Scientist: The target is a MIP18 family-like domain-containing protein.

Its sequence: MTDQTATSPDTGAHAAPPPAAPEAPAFDPMARAKELAILDALRTVVDPEIGMNVVELALIKQIITGPDQTEVKMILTTPFCPYAGSMIQQIKEATEEVVGHDVKVTLLAERWDPRDAGLMW

The starting minibinder: NLWDRMRELLYEYLADPSKRKEFEDFMEDMLEKIKEKARQGDKNAEKGKRIMIKFIKDYYEYRRLR

Colleague: All structures and outcomes here are computed, with no experimental confirmation.

Scientist: Binder Lys57 forms a salt bridge with target Glu49. What happens to binding in the K57Y mutant?

Colleague: It likely goes down. No reliable pose emerges, but tyrosine cannot replace the positive charge, which probably matters.

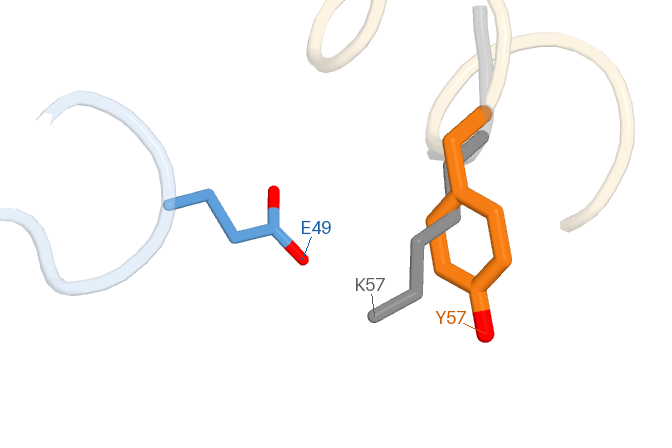
K57Y beside target Glu49, with the old side chain gray, the new one orange and target residues blue. In every panel, a dashed line is a polar contact in that particular model; only those that persist from model to model count as bonds in the text.

Scientist: Binder Arg50 holds target Ile50, binder Ile51 meets target Ile50, Trp112 and Trp121, and binder Phe55 meets target Thr78 and Phe80. Would R50M+I51W+F55H mature affinity?

Colleague: No, predicted affinity erodes, and the pose is uncertain. Tryptophan may crowd the space isoleucine fills, though any of the three could contribute.

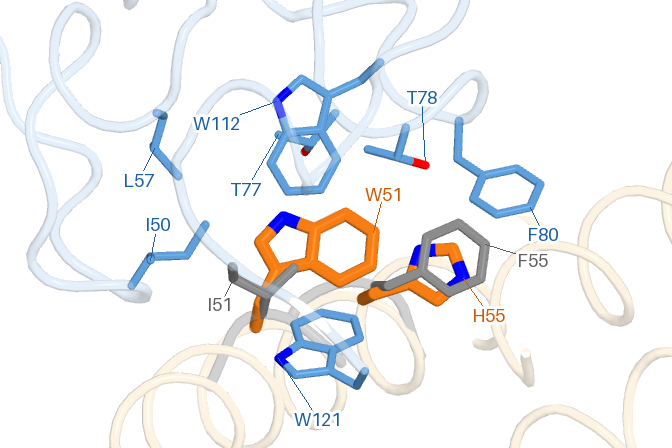
I51W+F55H laid onto the earlier pose, near target Ile50, Phe80, Trp112 and Trp121.

Scientist: Binder Leu10 rests against target Phe80. Is L10K a gain-of-affinity substitution?

Colleague: No, it reduces predicted affinity. Lysine's placement is unresolved, but its charge probably suits that aromatic surface poorly.

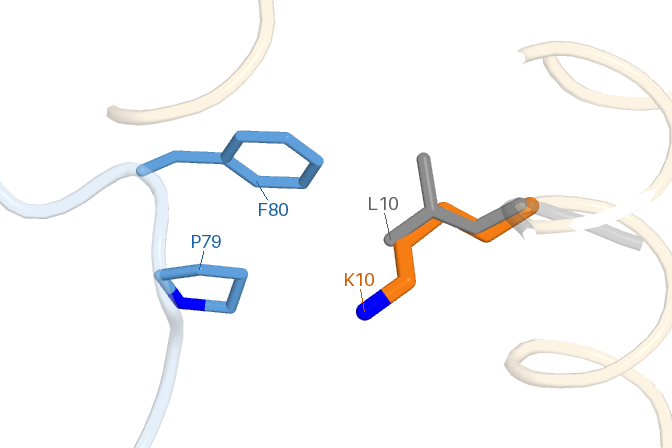
L10K beside target Pro79 and Phe80.

Scientist: Binder Arg50 lies against target Ile50 and hydrogen-bonds to its backbone. Good or bad for binding: R50L?

Colleague: Bad, as modelled, with no dependable pose. Leucine's side chain cannot donate that hydrogen bond, which may explain the loss.

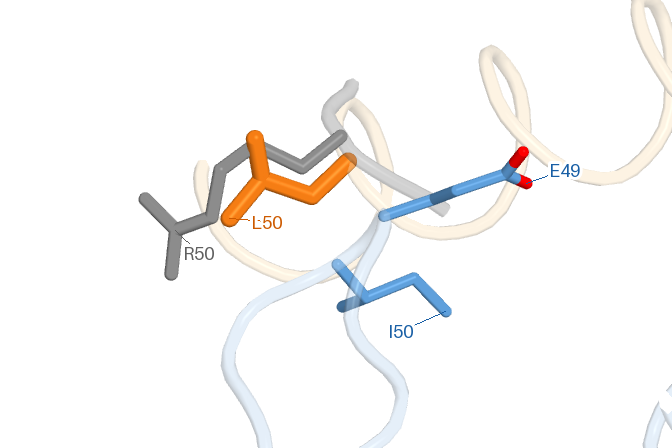
R50L beside target Glu49 and Ile50.

Scientist: Binder Ala45 grazes target Trp121, while binder Ile51 and Phe55 cover target hydrophobic residues including Ile50 and Phe80. Weaker or stronger with A45L+I51T+F55S?

Colleague: Weaker, the prediction says, without a clear pose. Smaller polar residues may sacrifice packing, but the individual effects are inseparable.

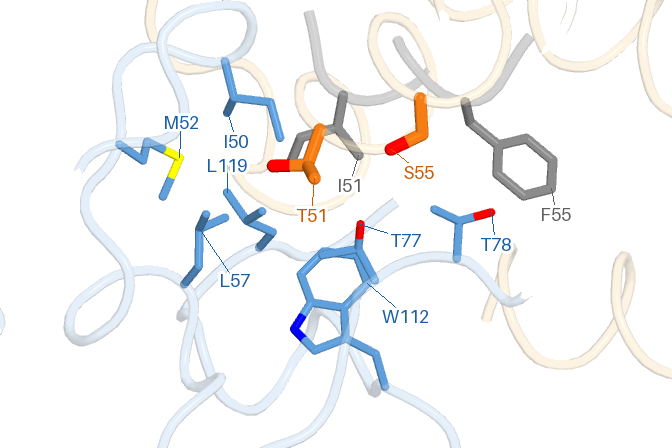
I51T+F55S laid onto the earlier pose, near target Ile50, Thr78 and Trp112.

Scientist: Binder Asn1 skims target Arg115 and Trp121, while binder Ile34 and Tyr59 meet target Trp121 and Phe80, respectively. I'm curious whether N1W+I34Y+Y59V holds the target more firmly than the working design does.

Colleague: No, less firmly by prediction. The geometry is uncertain, but tyrosine might crowd target Trp121, and valine might fall short of Phe80.

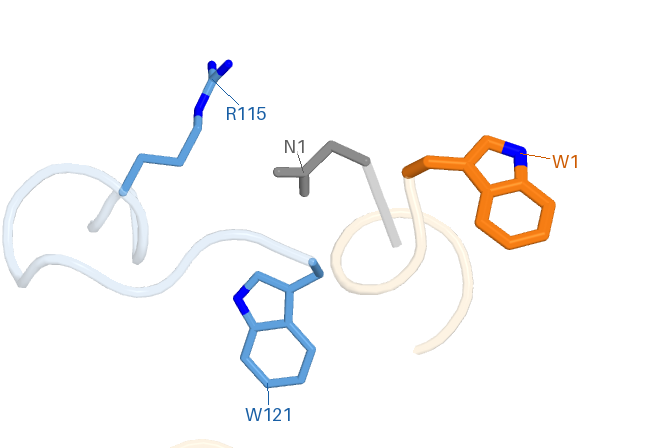
N1W beside target Arg115 and Trp121.

Scientist: Binder Trp3 nestles among target Trp112, Pro114 and Trp121, while binder Tyr11 and Tyr59 meet target Arg111 and Phe80, respectively. What happens to binding with W3T+Y11V+Y59I?

Colleague: It likely drops, and no trustworthy pose remains. Removing three aromatic side chains together plausibly costs too much contact surface.

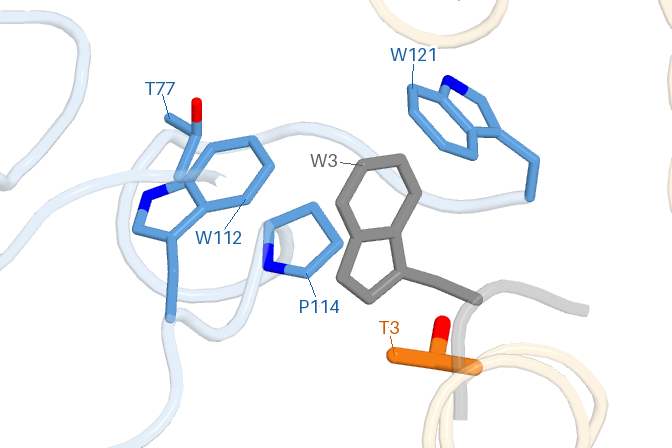
W3T laid onto the earlier pose, near target Trp112, Pro114 and Trp121.

Scientist: W3V+G48V+R50M replaces that same tryptophan, along with binder Gly48, which brushes target Trp121, and binder Arg50, which hydrogen-bonds to target Ile50. Would it count as affinity-maturing?

Colleague: No, computed affinity falls. With the pose unresolved, lost tryptophan packing and the missing arginine hydrogen bond are both candidate causes.

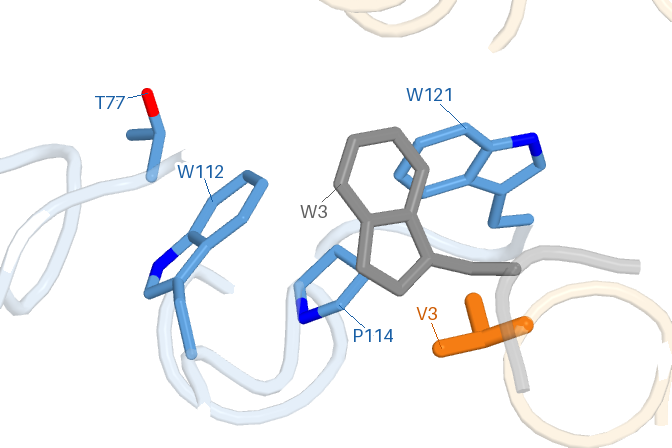
W3V beside target Trp112, Pro114 and Trp121.

Scientist: Binder Asn44 makes a backbone hydrogen bond to target Trp121. Does N44K gain affinity?

Colleague: No, predicted affinity is about unchanged. Lysine instead lies against target Gly118 and Leu119, and binder Leu2 gains packing with target Trp121, apparently an even trade. The starting sequence remains the working design.

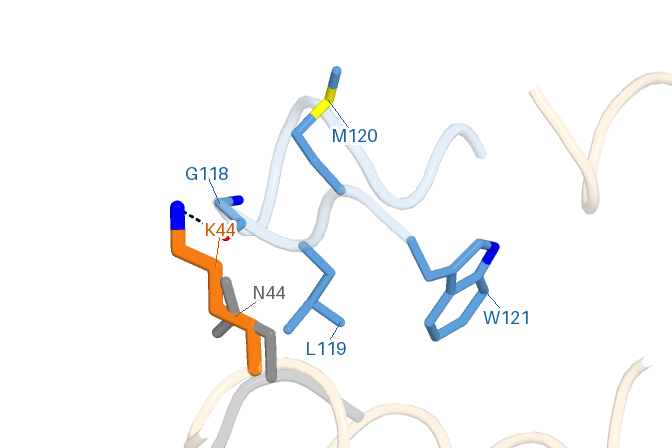
N44K beside target Gly118, Leu119, Met120 and Trp121.

Scientist: Binder Lys54 forms salt bridges with target Asp47 and Glu49 and also contacts Ile50. Is K54N good or bad for binding?

Colleague: Bad, by prediction. No pose is convincing, but a short, neutral asparagine presumably cannot satisfy this acidic loop.

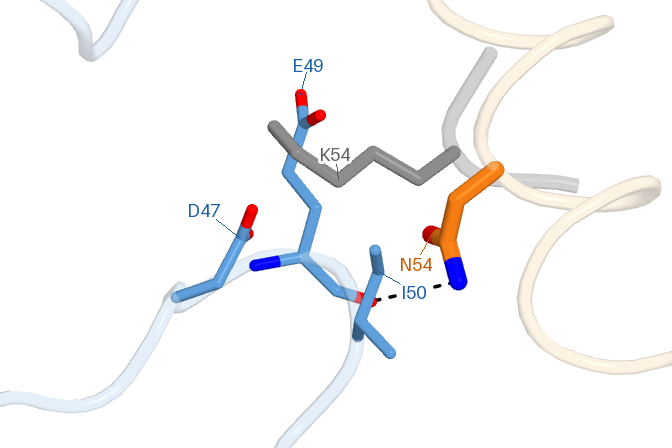
K54N beside target Asp47, Glu49 and Ile50.

Scientist: Binder Phe55 and Tyr59 both press against target Phe80, and the former also meets target Thr78. Weaker or stronger with F55Q+Y59L?

Colleague: Predicted weaker, with an uncertain arrangement. Losing both rings may leave target Phe80 poorly covered.

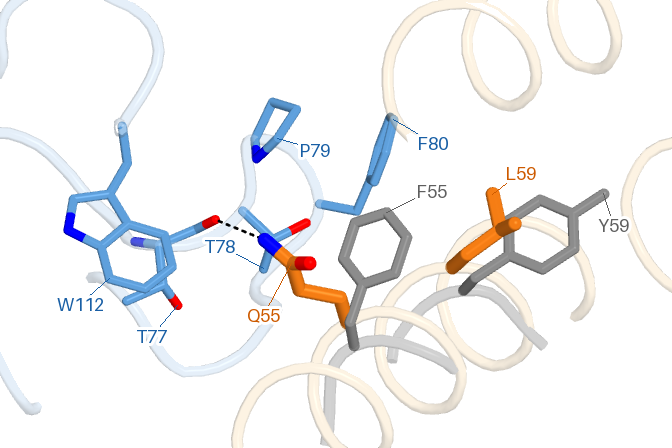
F55Q+Y59L beside target Thr78, Pro79 and Phe80.

Scientist: Binder Lys47 lies against target Met52 and Leu119. I wonder whether K47I leaves the target more firmly bound.

Colleague: Yes, more firmly, as modelled. Isoleucine keeps both partners, and probably suits these nonpolar side chains better than a charged lysine. K47I enters the working design.

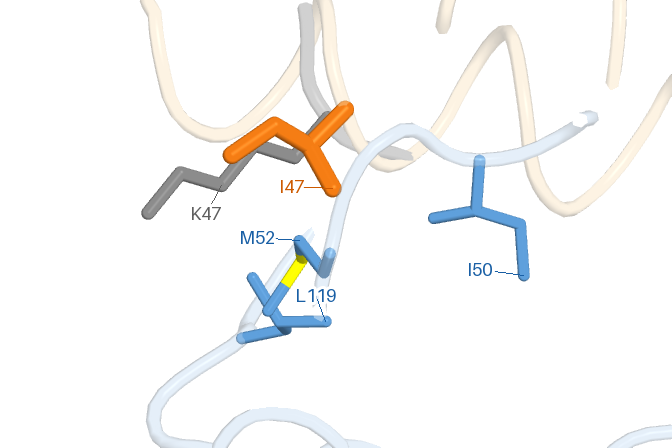
K47I beside target Ile50, Met52 and Leu119.

Scientist: Binder Trp3 sits against target Trp112, Pro114 and Trp121, while binder Lys37 and Gly48 only graze that last residue. What happens to binding with W3F+K37L+G48Y?

Colleague: It likely declines. The pose is unclear, but phenylalanine may underfill the tryptophan's site, or tyrosine may not fit where glycine does.

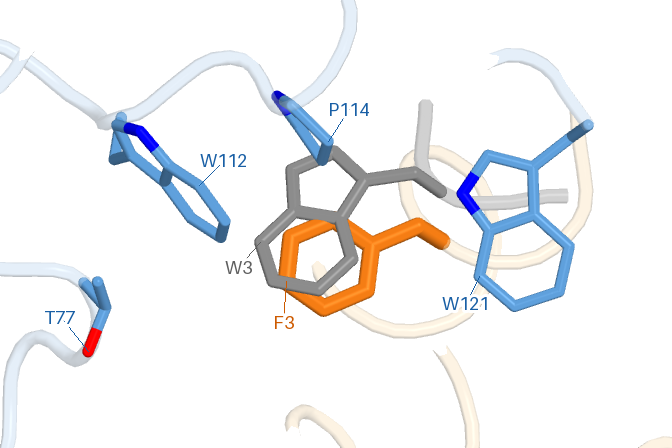
W3F beside target Trp112, Pro114 and Trp121.

Scientist: Binder Arg7 hydrogen-bonds to the backbone of target Trp112 but lies against the like-charged target Arg111. Binder Phe55 contacts target Phe80. Would R7M+F55Y mature affinity?

Colleague: Yes, predicted affinity matures. Binder Met7 keeps the packing with target Arg111, and binder Tyr55 spans target Thr78, Pro79 and Phe80. Target Trp121 gains hydrogen bonds from the backbones of binder Leu2 and Asn44, and trades packing with binder Met30 for Leu2. Relieved repulsion, broader packing or both could be responsible. Both mutations carry forward.

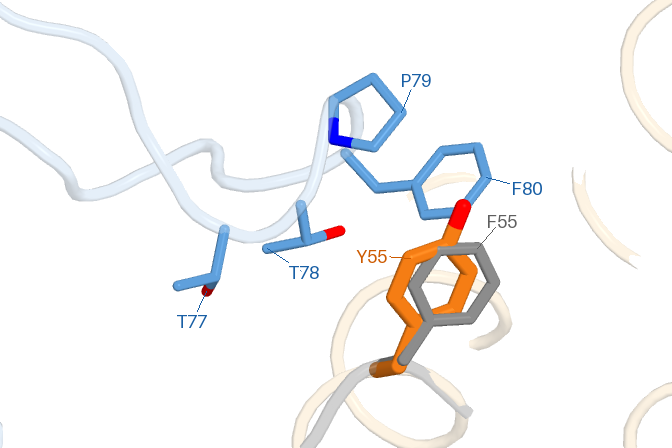
F55Y beside target Thr78, Pro79 and Phe80.

Scientist: Binder Asp4 forms a salt bridge with target Arg115, while binder Ile34 and Asn44 hold target Trp121 through packing and a backbone hydrogen bond. Weaker or stronger with D4G+I34A+N44S?

Colleague: Far weaker, by prediction. Binder Gly4 and Ala34 make no lasting contact, and Ser44 just brushes target Met120. Binder Leu2 also releases target Trp121, although binder Met52 now reaches it. Losing the salt bridge while loosening that grip probably explains the drop.

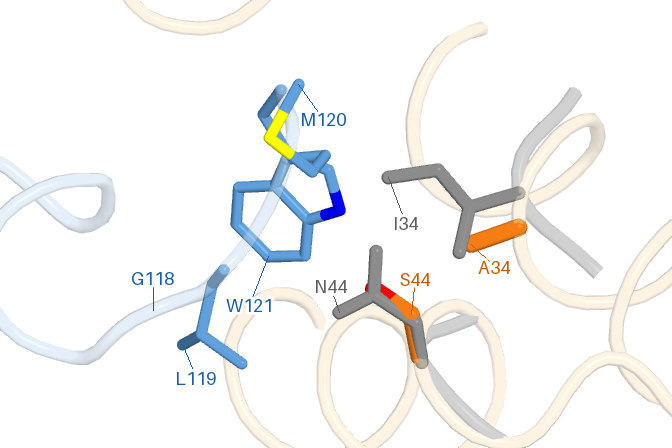
I34A+N44S beside target Gly118, Leu119, Met120 and Trp121.

Scientist: Binder Tyr11 leans on target Arg111, binder Met30 skims target Trp121, and binder Tyr55 covers target Thr78, Pro79 and Phe80. Good or bad for binding: Y11D+M30A+Y55S?

Colleague: Good, as computed. Binder Asp11 forms a salt bridge with target Arg111, while binder Ala30 and Ser55 make little or no contact. Binder Met7 and Leu10 gain target Pro79, and binder Phe23 reaches target Phe80. Binder Asn44 loses its hydrogen bond, but binder Asp58 no longer sits near the like-charged target Glu49. Better charge pairing and repacking may outweigh the lost rings. All three mutations join the working design.

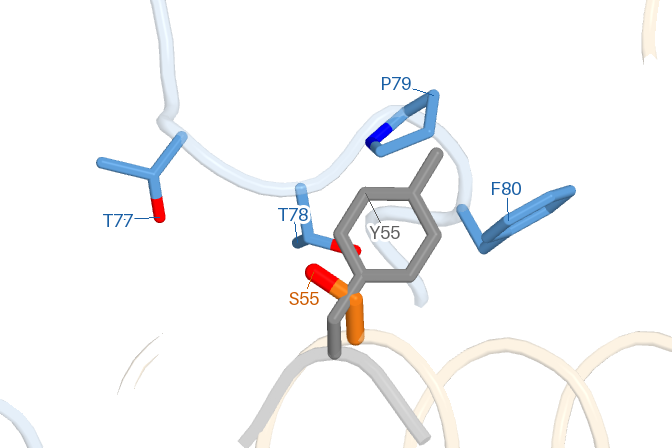
Y55S beside target Thr78, Pro79 and Phe80.

Scientist: Binder Asp4 and Asp11 pair with target Arg115 and Arg111, respectively, and binder Leu10 meets target Pro79 and Phe80. Does D4G+L10I+D11Q hold the target more firmly?

Colleague: No, far less firmly in the prediction. Binder Ile10 keeps both partners, but Gln11 has no stable contact, and Gly4 offers only a backbone hydrogen bond to target Arg111. Other contacts shift, with binder Ile47 leaving target Met52, yet losing both salt bridges seems the likeliest cause.

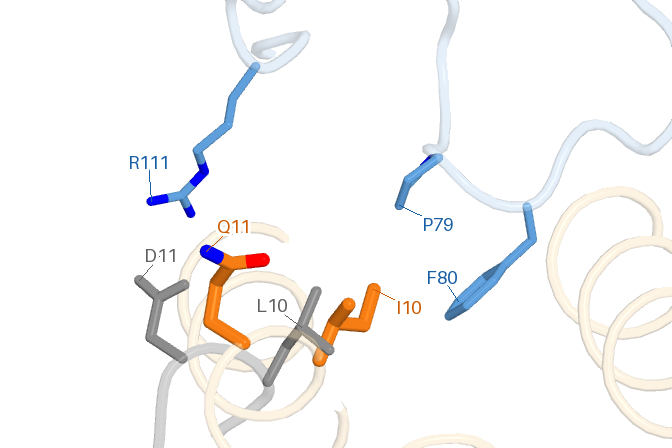
L10I+D11Q beside target Pro79, Phe80 and Arg111.

Scientist: Which design ranks best overall?

Colleague: The one carrying R7M+Y11D+M30A+K47I+F55S. It is predicted to bind far better than the start, with a confidently modelled interface.

Its sequence: NLWDRMMELLDEYLADPSKRKEFEDFMEDALEKIKEKARQGDKNAEIGKRIMIKSIKDYYEYRRLR

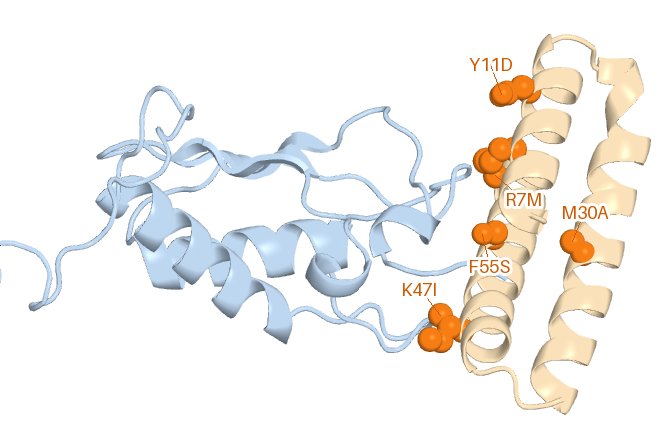
The final complex, with the target pale blue, the binder pale orange and side chains that differ from the start as orange spheres.

Scientist: What does this target want from a binder?

Colleague: The predictions favor matched charges around hydrophobic packing. Binder Lys54 and Lys57 face the target's acidic loop at Asp47 and Glu49, and binder Arg50 supplies a hydrogen bond to the backbone of target Ile50. Single mutants support all three. Acidic residues at binder positions 4 and 11 appear to suit target Arg115 and Arg111, as does a neutral one at position 7, although that evidence comes from combined mutations.

For packing, they favor nonpolar binder Ile47 against target Met52 and Leu119, and binder Leu10 against target Pro79 and Phe80. Combined mutants also suggest keeping binder Trp3, Ile34 and Ile51 around the target's tryptophans, and binder Tyr59 against target Phe80. Binder position 55 can be small, at least when other residues cover that ring.

They disfavor breaking the salt bridges, putting charge on the hydrophobic patches and, less certainly, shrinking binder Trp3 or adding bulk at binder Gly48.